# An antibody Fv against a lipocalin-like protein from Undibacterium

## The starting interface

The starting design is an antibody Fv, modelled against a lipocalin-like domain-containing protein from an unclassified Undibacterium. The structures and effects described here are computed predictions, and no binding has been measured.

Target sequence: MLALMVICPGYAFSLESAIKDKEQLLIGTWLKGLTAEIAALSADKLALYKSSSPLGEVVQYKADHSFVMYPPCGKKAEDLRKLGLSFIEGTWKINDAGDLVSEVSNKGKVFTQVSKIDWINEQLVLTIGKPGTGDRMGKYFGKFPPQCS

Starting design: VH: EVQLQESGPSLVKPSQTLSLTCSVTGDSINIGEVSWIRKFPGNKLEYMGYINKIGFKEYHPSLKSRISITRDTSKNQYYLQLNSVTTEDTATYYCASESLEVWGAGTTVTVSS VL: DIVLTQSPATLSVTPGDSVSLSCRASQSIFLSLHWYQQKSHESPRLLIKYLDDLESGIPSRFSGSGSGTDFTLSINSVETEDFGMYFCQQDQNALQTFGGGTKLEIK

Computed backbone of the complex, before any changes:
Amino acid sequence: MLALMVICPGYAFSLESAIKDKEQLLIGTWLKGLTAEIAALSADKLALYKSSSPLGEVVQYKADHSFVMYPPCGKKAEDLRKLGLSFIEGTWKINDAGDLVSEVSNKGKVFTQVSKIDWINEQLVLTIGKPGTGDRMGKYFGKFPPQCS
Amino acid sequence: EVQLQESGPSLVKPSQTLSLTCSVTGDSINIGEVSWIRKFPGNKLEYMGYINKIGFKEYHPSLKSRISITRDTSKNQYYLQLNSVTTEDTATYYCASESLEVWGAGTTVTVSS
Amino acid sequence: DIVLTQSPATLSVTPGDSVSLSCRASQSIFLSLHWYQQKSHESPRLLIKYLDDLESGIPSRFSGSGSGTDFTLSINSVETEDFGMYFCQQDQNALQTFGGGTKLEIK
Repeated sequence: MLALMVICPGYAFSLESAIKDKEQLLIGTWLKGLTAEIAALSADKLALYKSSSPLGEVVQYKADHSFVMYPPCGKKAEDLRKLGLSFIEGTWKINDAGDLVSEVSNKGKVFTQVSKIDWINEQLVLTIGKPGTGDRMGKYFGKFPPQCS
Repeated sequence: EVQLQESGPSLVKPSQTLSLTCSVTGDSINIGEVSWIRKFPGNKLEYMGYINKIGFKEYHPSLKSRISITRDTSKNQYYLQLNSVTTEDTATYYCASESLEVWGAGTTVTVSS
Repeated sequence: DIVLTQSPATLSVTPGDSVSLSCRASQSIFLSLHWYQQKSHESPRLLIKYLDDLESGIPSRFSGSGSGTDFTLSINSVETEDFGMYFCQQDQNALQTFGGGTKLEIK
């Protein structure tokens, strides 16, 4: 007579599956500020925004839980390059609350940022603090790593 | 050596629209973006928003329903419009260059009946 | 939004004293903490960007430090021209914010 063991894995399995689903949505390369307003720009300005010299942040979240972030082209990229930081590298994870935890080390100090993750109209939205104040990002289609002209 | 200067009315009545101009001189052909910042009585600073060289704009969420930032590249001028003002909009208004490195002299606007 | 809390609100010193001004962020910010000076009847002036990178033309008596959520502006041997307001500012995300300021005044 085979004894049926009823195991209730629903909470632990559901949490693990929800985290994994969020990870799959996050993995990729993103450009800050790809909105309907950007789509309405002239062809020259739109090409510049979507090209290898982007005027927004470009961030790539990798499956190995590393990330790299490039500042917008212009003064920010110039300043960070002079500091030896042409890009910022770090690690990421999704915590049990479903939030993005990002960690960066600089000069022996660890910096940690926690962000709420939303997916709205094919845009990644990362929010620190108040709802509705998040950074809106869209899929990046330019060369990676981005190059400033 | 970029120079920025704000201009506009010093007095605006409640419920009216505040309109300010930022005039850019010097090596202005290379200015990338202009930001607007205001300082309230009591020395509190508020970042209001910006417009960049491709026309992309972002605004402070509390102002988003009544603010507009625009530009005229042929005149090297940038504009701030704030609708439906109240006495709480009384402040000194500044325009600033990319990364807030260069600031205009500021213009004080009083909202009063 | 990221709240920046500056302390003390007022710091009274004699020229020649060395001082430290505090800025605390409500959440960790990476490198995007900057310091401004505003003297009476003047516009703000950028002093330090990215924690500790001194802006060109700013005297070497100014320095910045910090980690995590706690940041410090230091002035070694205050000069009479240094009195005024000091603000920290962050631009880690699109909603940029300023601290409430520290007034540095003569004792």

Binder residues carry the prefix HC (heavy chain) or LC (light chain), and unprefixed residues belong to the target. Numbering is sequential along each chain and follows no antibody scheme.

CDR-L1 lies against the target's strands, with LC F30 on V104, F111 and Q113. A helix bearing K75, K76, D79, L80 and L83 meets CDR-H3, CDR-L2 and CDR-L3, while CDR-H2 covers a largely hydrophobic patch around I38, L41, Y49 and L55. Each trial mutates the incumbent, the best design up to that point.

## CDR-L1, CDR-L2 and the heavy-chain contacts

In trial 1, LC I29K + LC L31F appears beneficial to predicted binding. Within CDR-L1, LC L31 touches only N106, whereas phenylalanine also reaches I88, V104 and F111. LC K29 merely grazes F111 and Q113, where isoleucine has no stable contact. The ring's fit to this nonpolar surface is the likelier source of the gain, although the mutations are not separated. Both are carried forward.

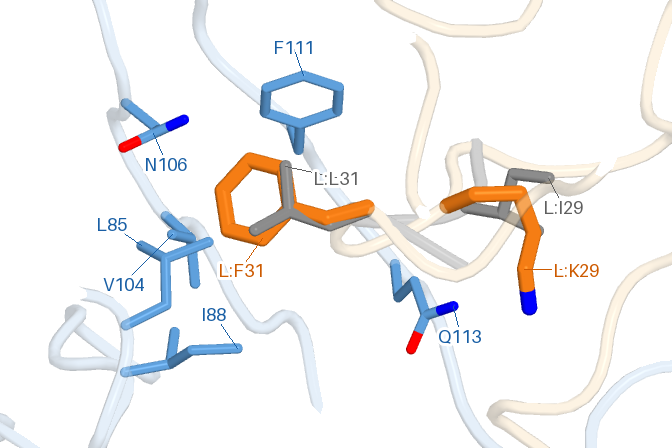
LC L31F and LC I29K near I88, V104, N106 and F111, with old side chains in gray, new ones in orange and target residues in blue. In every panel, a dashed line is a polar contact in that particular model; the text goes by what most predictions agree on, which may be fewer bonds.

In trial 2, the HC I54L + HC E101D substitution reduces predicted affinity for the target. HC I54, in CDR-H2, rests against L41, Y49 and L55, but leucine retains only L55. In CDR-H3, the shorter HC D101 preserves the salt bridge to K75. This suggests a poorer fit at HC 54, and the pair is discarded.

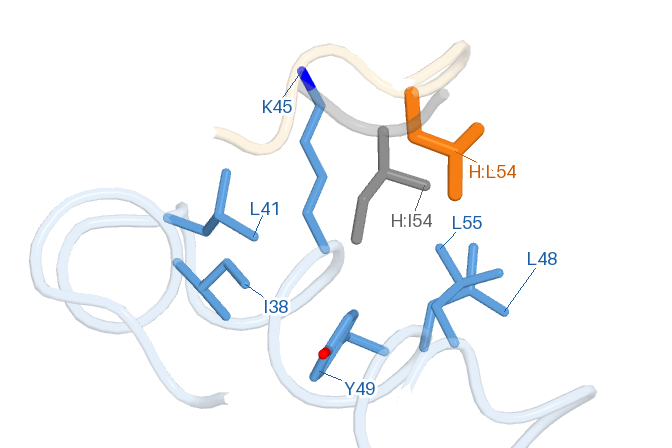
HC I54L beside L41, Y49 and L55.

In the LC D52T + LC D53N variant of trial 3, modelled recognition of the target is much poorer. Local contacts do not explain this: neither residue at LC 52 engages the target steadily, and LC N53 touches L83 as aspartate does. Removing negative charge from CDR-L2 may matter on so lysine-rich a surface, and the distant LC D1 also loses hydrogen bonds to K130 and T133. The incumbent stands.

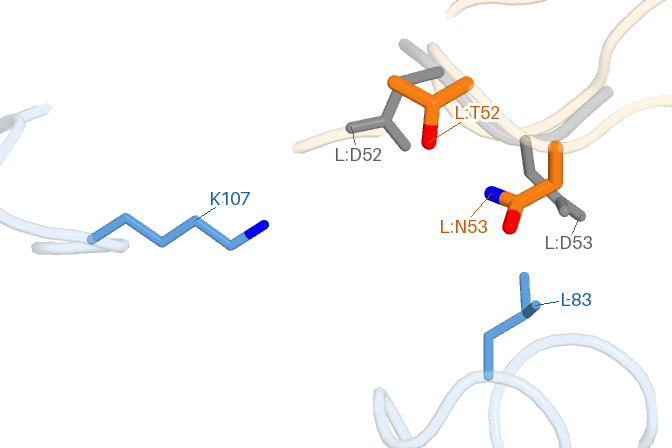
LC D53N and LC D52T near L83 and K107.

With LC S28D + LC Y50F, trial 4, binding is expected to fall far below that of the incumbent. No reliable pose emerges, so only the original contacts can be examined. LC S28 hydrogen-bonds to the backbone of T112, and LC Y50 lies along K76, D79, L80 and L83. A charge placed against the strand, or the loss of the tyrosine hydroxyl, could be responsible. Neither mutation is kept.

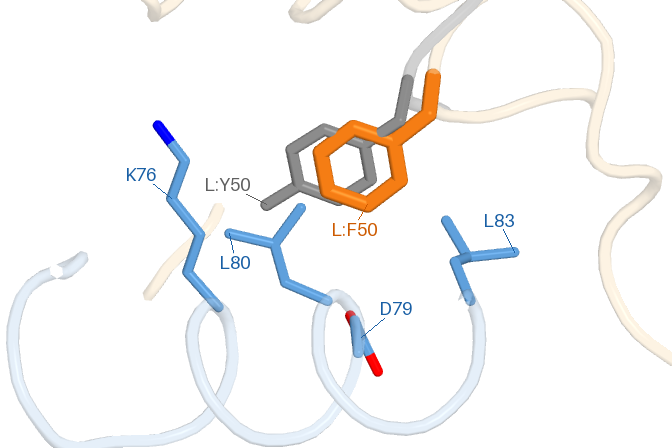
LC Y50F beside K76, D79, L80 and L83.

In trial 5, HC E58Y + LC S28L + LC F30Y + LC D52G sharply reduces predicted binding, again leaving the pose uncertain. HC E58 and LC D52 have no stable contacts in the incumbent. Leucine, however, lacks the hydroxyl of LC S28, and tyrosine adds one where LC F30 nestles among M69, V104 and F111. Either could disturb CDR-L1, but no single cause can be assigned, and the set is dropped.

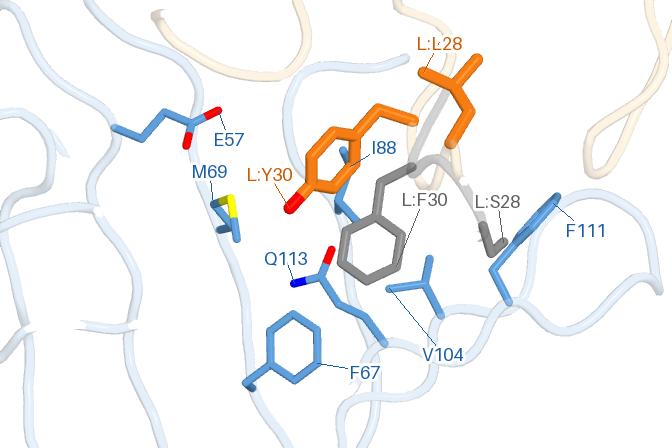
LC F30Y and LC S28L near F67, M69, V104, F111 and Q113.

## The strand face and its margins

In trial 6, LC K29F + LC D91Y appears favorable for binding in the model. LC F29, like the lysine, only brushes the strand around Q113. In CDR-L3, LC Y91 trades a salt bridge with K76 for packing against it. Meanwhile LC F30 gains F67 and LC F31 gains L85, so the benefit may come indirectly from a better-seated CDR-L1. This variant becomes the incumbent.

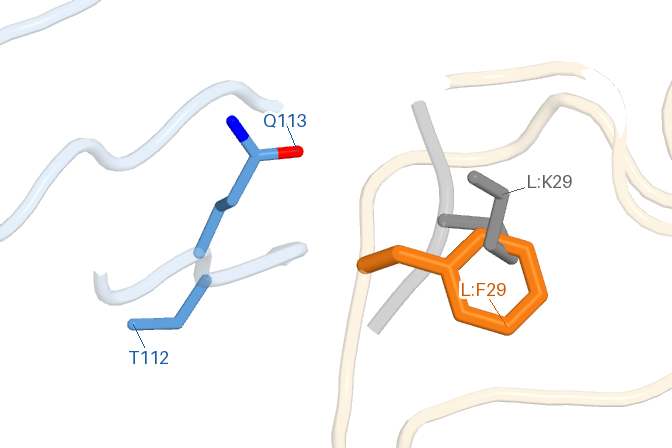
LC K29F beside T112 and Q113.

In trial 7, the HC F56L + HC E101D + LC S32F + LC Q92N substitution enhances computed affinity. LC F32 reaches M69 and I88, where serine has no steady partner, extending the aromatic cover of the strands. LC N92 turns a glancing contact with Q113 into a hydrogen bond, and LC F29 gains a backbone bond to T112. HC L56 keeps I38 and Y49 but gives up L41, while HC D101 still pairs with K75. All are adopted, their individual shares unresolved.

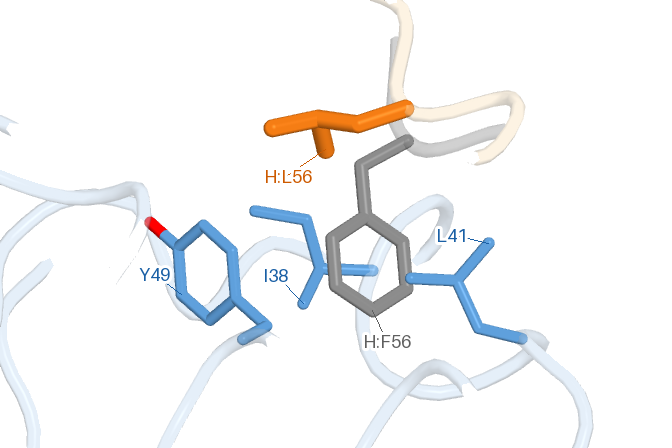
HC F56L beside I38, L41 and Y49.

In the HC E58T variant of trial 8, predicted recognition is intact, though no better. This CDR-H2 glutamate only skims G33, T35 and I38, and threonine makes no lasting contact. The position seems peripheral, and the incumbent is retained.

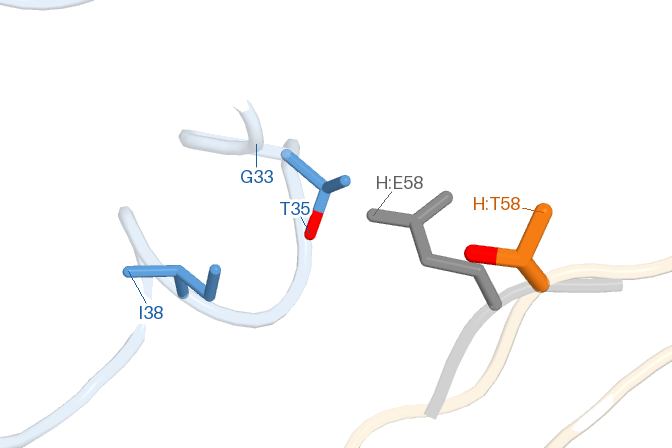
HC E58T near G33, T35 and I38.

Once LC S28Y + LC L95F is introduced in trial 9, binding is expected to decrease steeply relative to the incumbent. LC Y28 leans on T112 but loses serine's hydrogen bond to its backbone. In CDR-L3, LC F95 forfeits leucine's contact with T133. Both sites may have little room for a ring, and the pair is rejected.

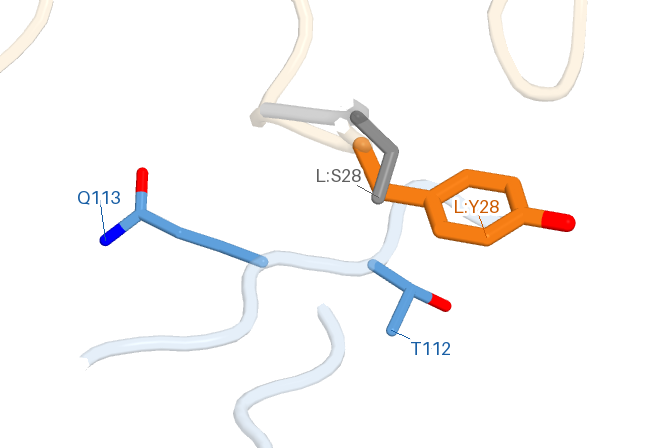
LC S28Y beside T112 and Q113.

In trial 10, HC S99A + LC F31L greatly weakens modelled binding. In CDR-H3, HC A99 rests on K75, whereas serine lightly touches K76 and D79. LC L31 keeps L85, N106 and F111 but no longer reaches I88 or V104, and the backbone bond from LC F29 to T112 disappears. Together with trial 1, this suggests that LC 31 needs the larger ring, though the alanine may contribute. Neither mutation is retained.

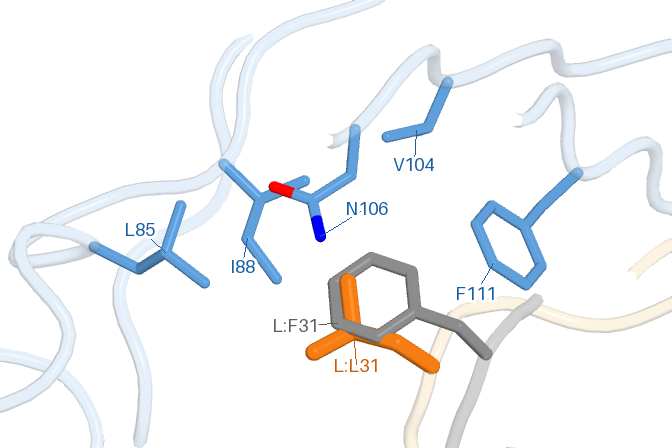
LC F31L among L85, I88, V104, N106 and F111.

## The helical contacts and the strand edge

In trial 11, HC I54N + HC D101W appears detrimental to predicted binding. The polar HC N54 keeps L55 but loses isoleucine's contacts with K45 and Y49. HC W101 hydrogen-bonds to D79 at the cost of the K75 salt bridge. Either exchange plausibly matches the local chemistry less well, and the incumbent remains.

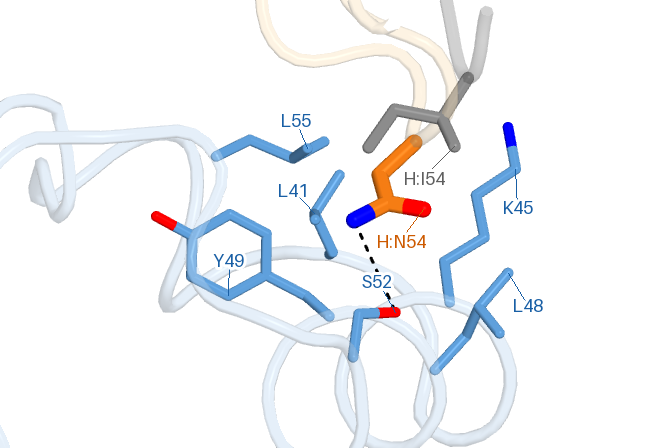
HC I54N near K45, Y49 and L55.

In trial 12, the HC S99G substitution raises predicted affinity for the target. Glycine itself scarcely meets K75, much as serine scarcely meets K76 and D79. However, HC E98 gains a hydrogen bond to the K75 backbone, and LC Y50 gains contact with K76. Removing the side chain probably lets CDR-H3 settle against the helix. The mutation is carried forward.

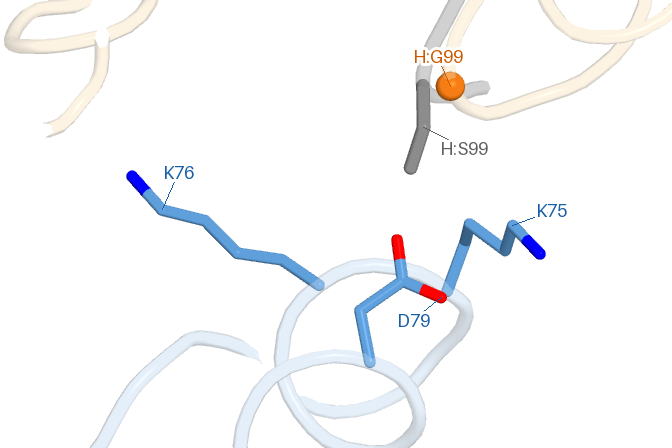
HC S99G beside K75, K76 and D79.

In the HC G55D variant of trial 13, computed recognition is essentially unchanged. Aspartate forms a salt bridge from CDR-H2 to K45, where glycine has no steady contact. An exposed ion pair may barely repay the cost of shedding water. The incumbent keeps its glycine.

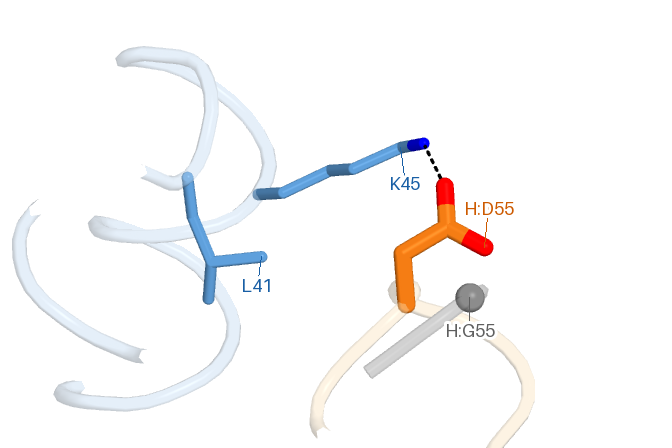
HC G55D near L41 and K45.

With LC F29W, trial 14, binding is expected to drop well below that of the incumbent. Tryptophan packs against Q113 and I128, but the backbone hydrogen bond to T112 is lost. So are the bonds from LC Q27 to V114 and from LC D1 to T133. The larger ring seems to displace this edge of the light chain, and phenylalanine stays.

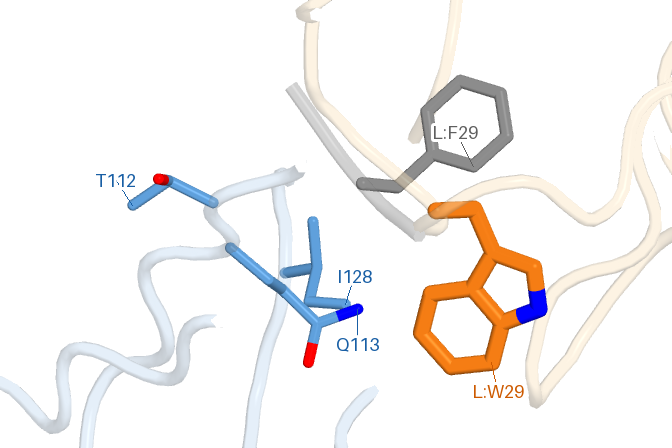
LC F29W beside T112, Q113 and I128.

In trial 15, HC I54V + HC L56E does not appreciably alter predicted binding. HC V54 keeps L55 and loses Y49, while HC E56 leaves I38 and Y49 for L34. Losing Y49 is therefore unlikely, by itself, to explain trials 2 and 11. The β-branched shape shared by valine and isoleucine may matter more, although every replacement comes with a second mutation. The incumbent is unchanged.

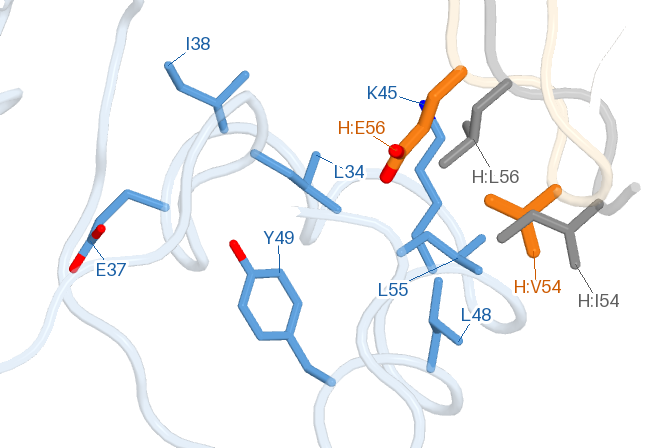
HC I54V and HC L56E near L34, I38, Y49 and L55.

In trial 16, HC G55D + LC Y91D appears beneficial to modelled binding. HC D55 again pairs with K45, and LC D91 replaces tyrosine's packing on K76 with the original salt bridge, keeping the backbone hydrogen bond. Since HC G55D alone is neutral, the gain probably comes from LC D91 or from the combination. It also hints that the gain in trial 6 owes more to LC F29 than to the tyrosine. Both mutations are kept.

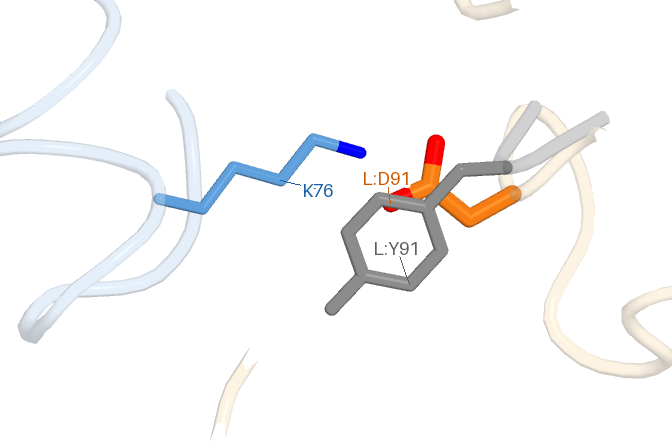
LC Y91D beside K76.

## The resulting interface

The design from trial 16 is the best overall, with a confidently modelled interface and predicted binding far better than at the start. Its net mutations are HC G55D + HC F56L + HC S99G + HC E101D and LC I29F + LC L31F + LC S32F + LC Q92N.

Final design: VH: EVQLQESGPSLVKPSQTLSLTCSVTGDSINIGEVSWIRKFPGNKLEYMGYINKIDLKEYHPSLKSRISITRDTSKNQYYLQLNSVTTEDTATYYCASEGLDVWGAGTTVTVSS VL: DIVLTQSPATLSVTPGDSVSLSCRASQSFFFFLHWYQQKSHESPRLLIKYLDDLESGIPSRFSGSGSGTDFTLSINSVETEDFGMYFCQQDNNALQTFGGGTKLEIK

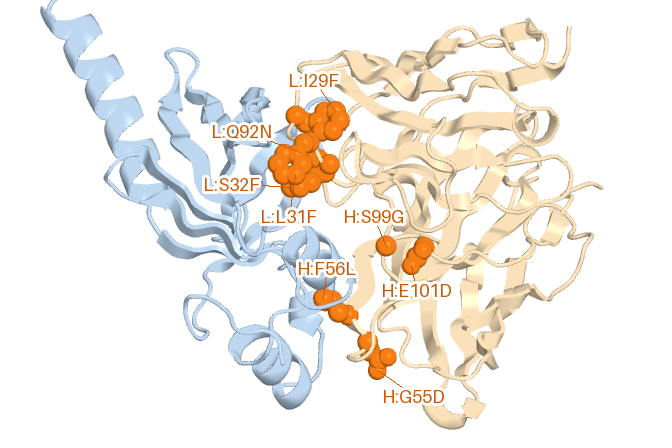
The whole final complex, with the target in pale blue, the binder in pale orange and side chains that differ from the start as orange spheres.

Above all, the predictions favor an aromatic CDR-L1, with phenylalanines at LC 30, 31 and 32 covering M69, I88, V104 and F111. Beside them, they favor phenylalanine at LC 29, serine at LC 28 to bond with the T112 backbone, and asparagine at LC 92 facing Q113.

Around this core, the favored design sets acids against lysines: LC D91 with K76, HC D101 with K75, LC D52 with K107 and HC D55 with K45, although the last brings no gain alone. Glycine suits HC 99 beside the helix, LC Y50 covers L80 and L83, and a β-branched hydrophobic residue seems to suit HC 54 against L55. HC 56 and HC 58 appear more tolerant.

The clearest change to avoid is tryptophan at LC 29. On evidence from combined mutations, the predictions also disfavor replacing LC S28, shrinking LC F31, neutralizing the CDR-L2 aspartates and giving up the salt bridge from HC 101 to K75.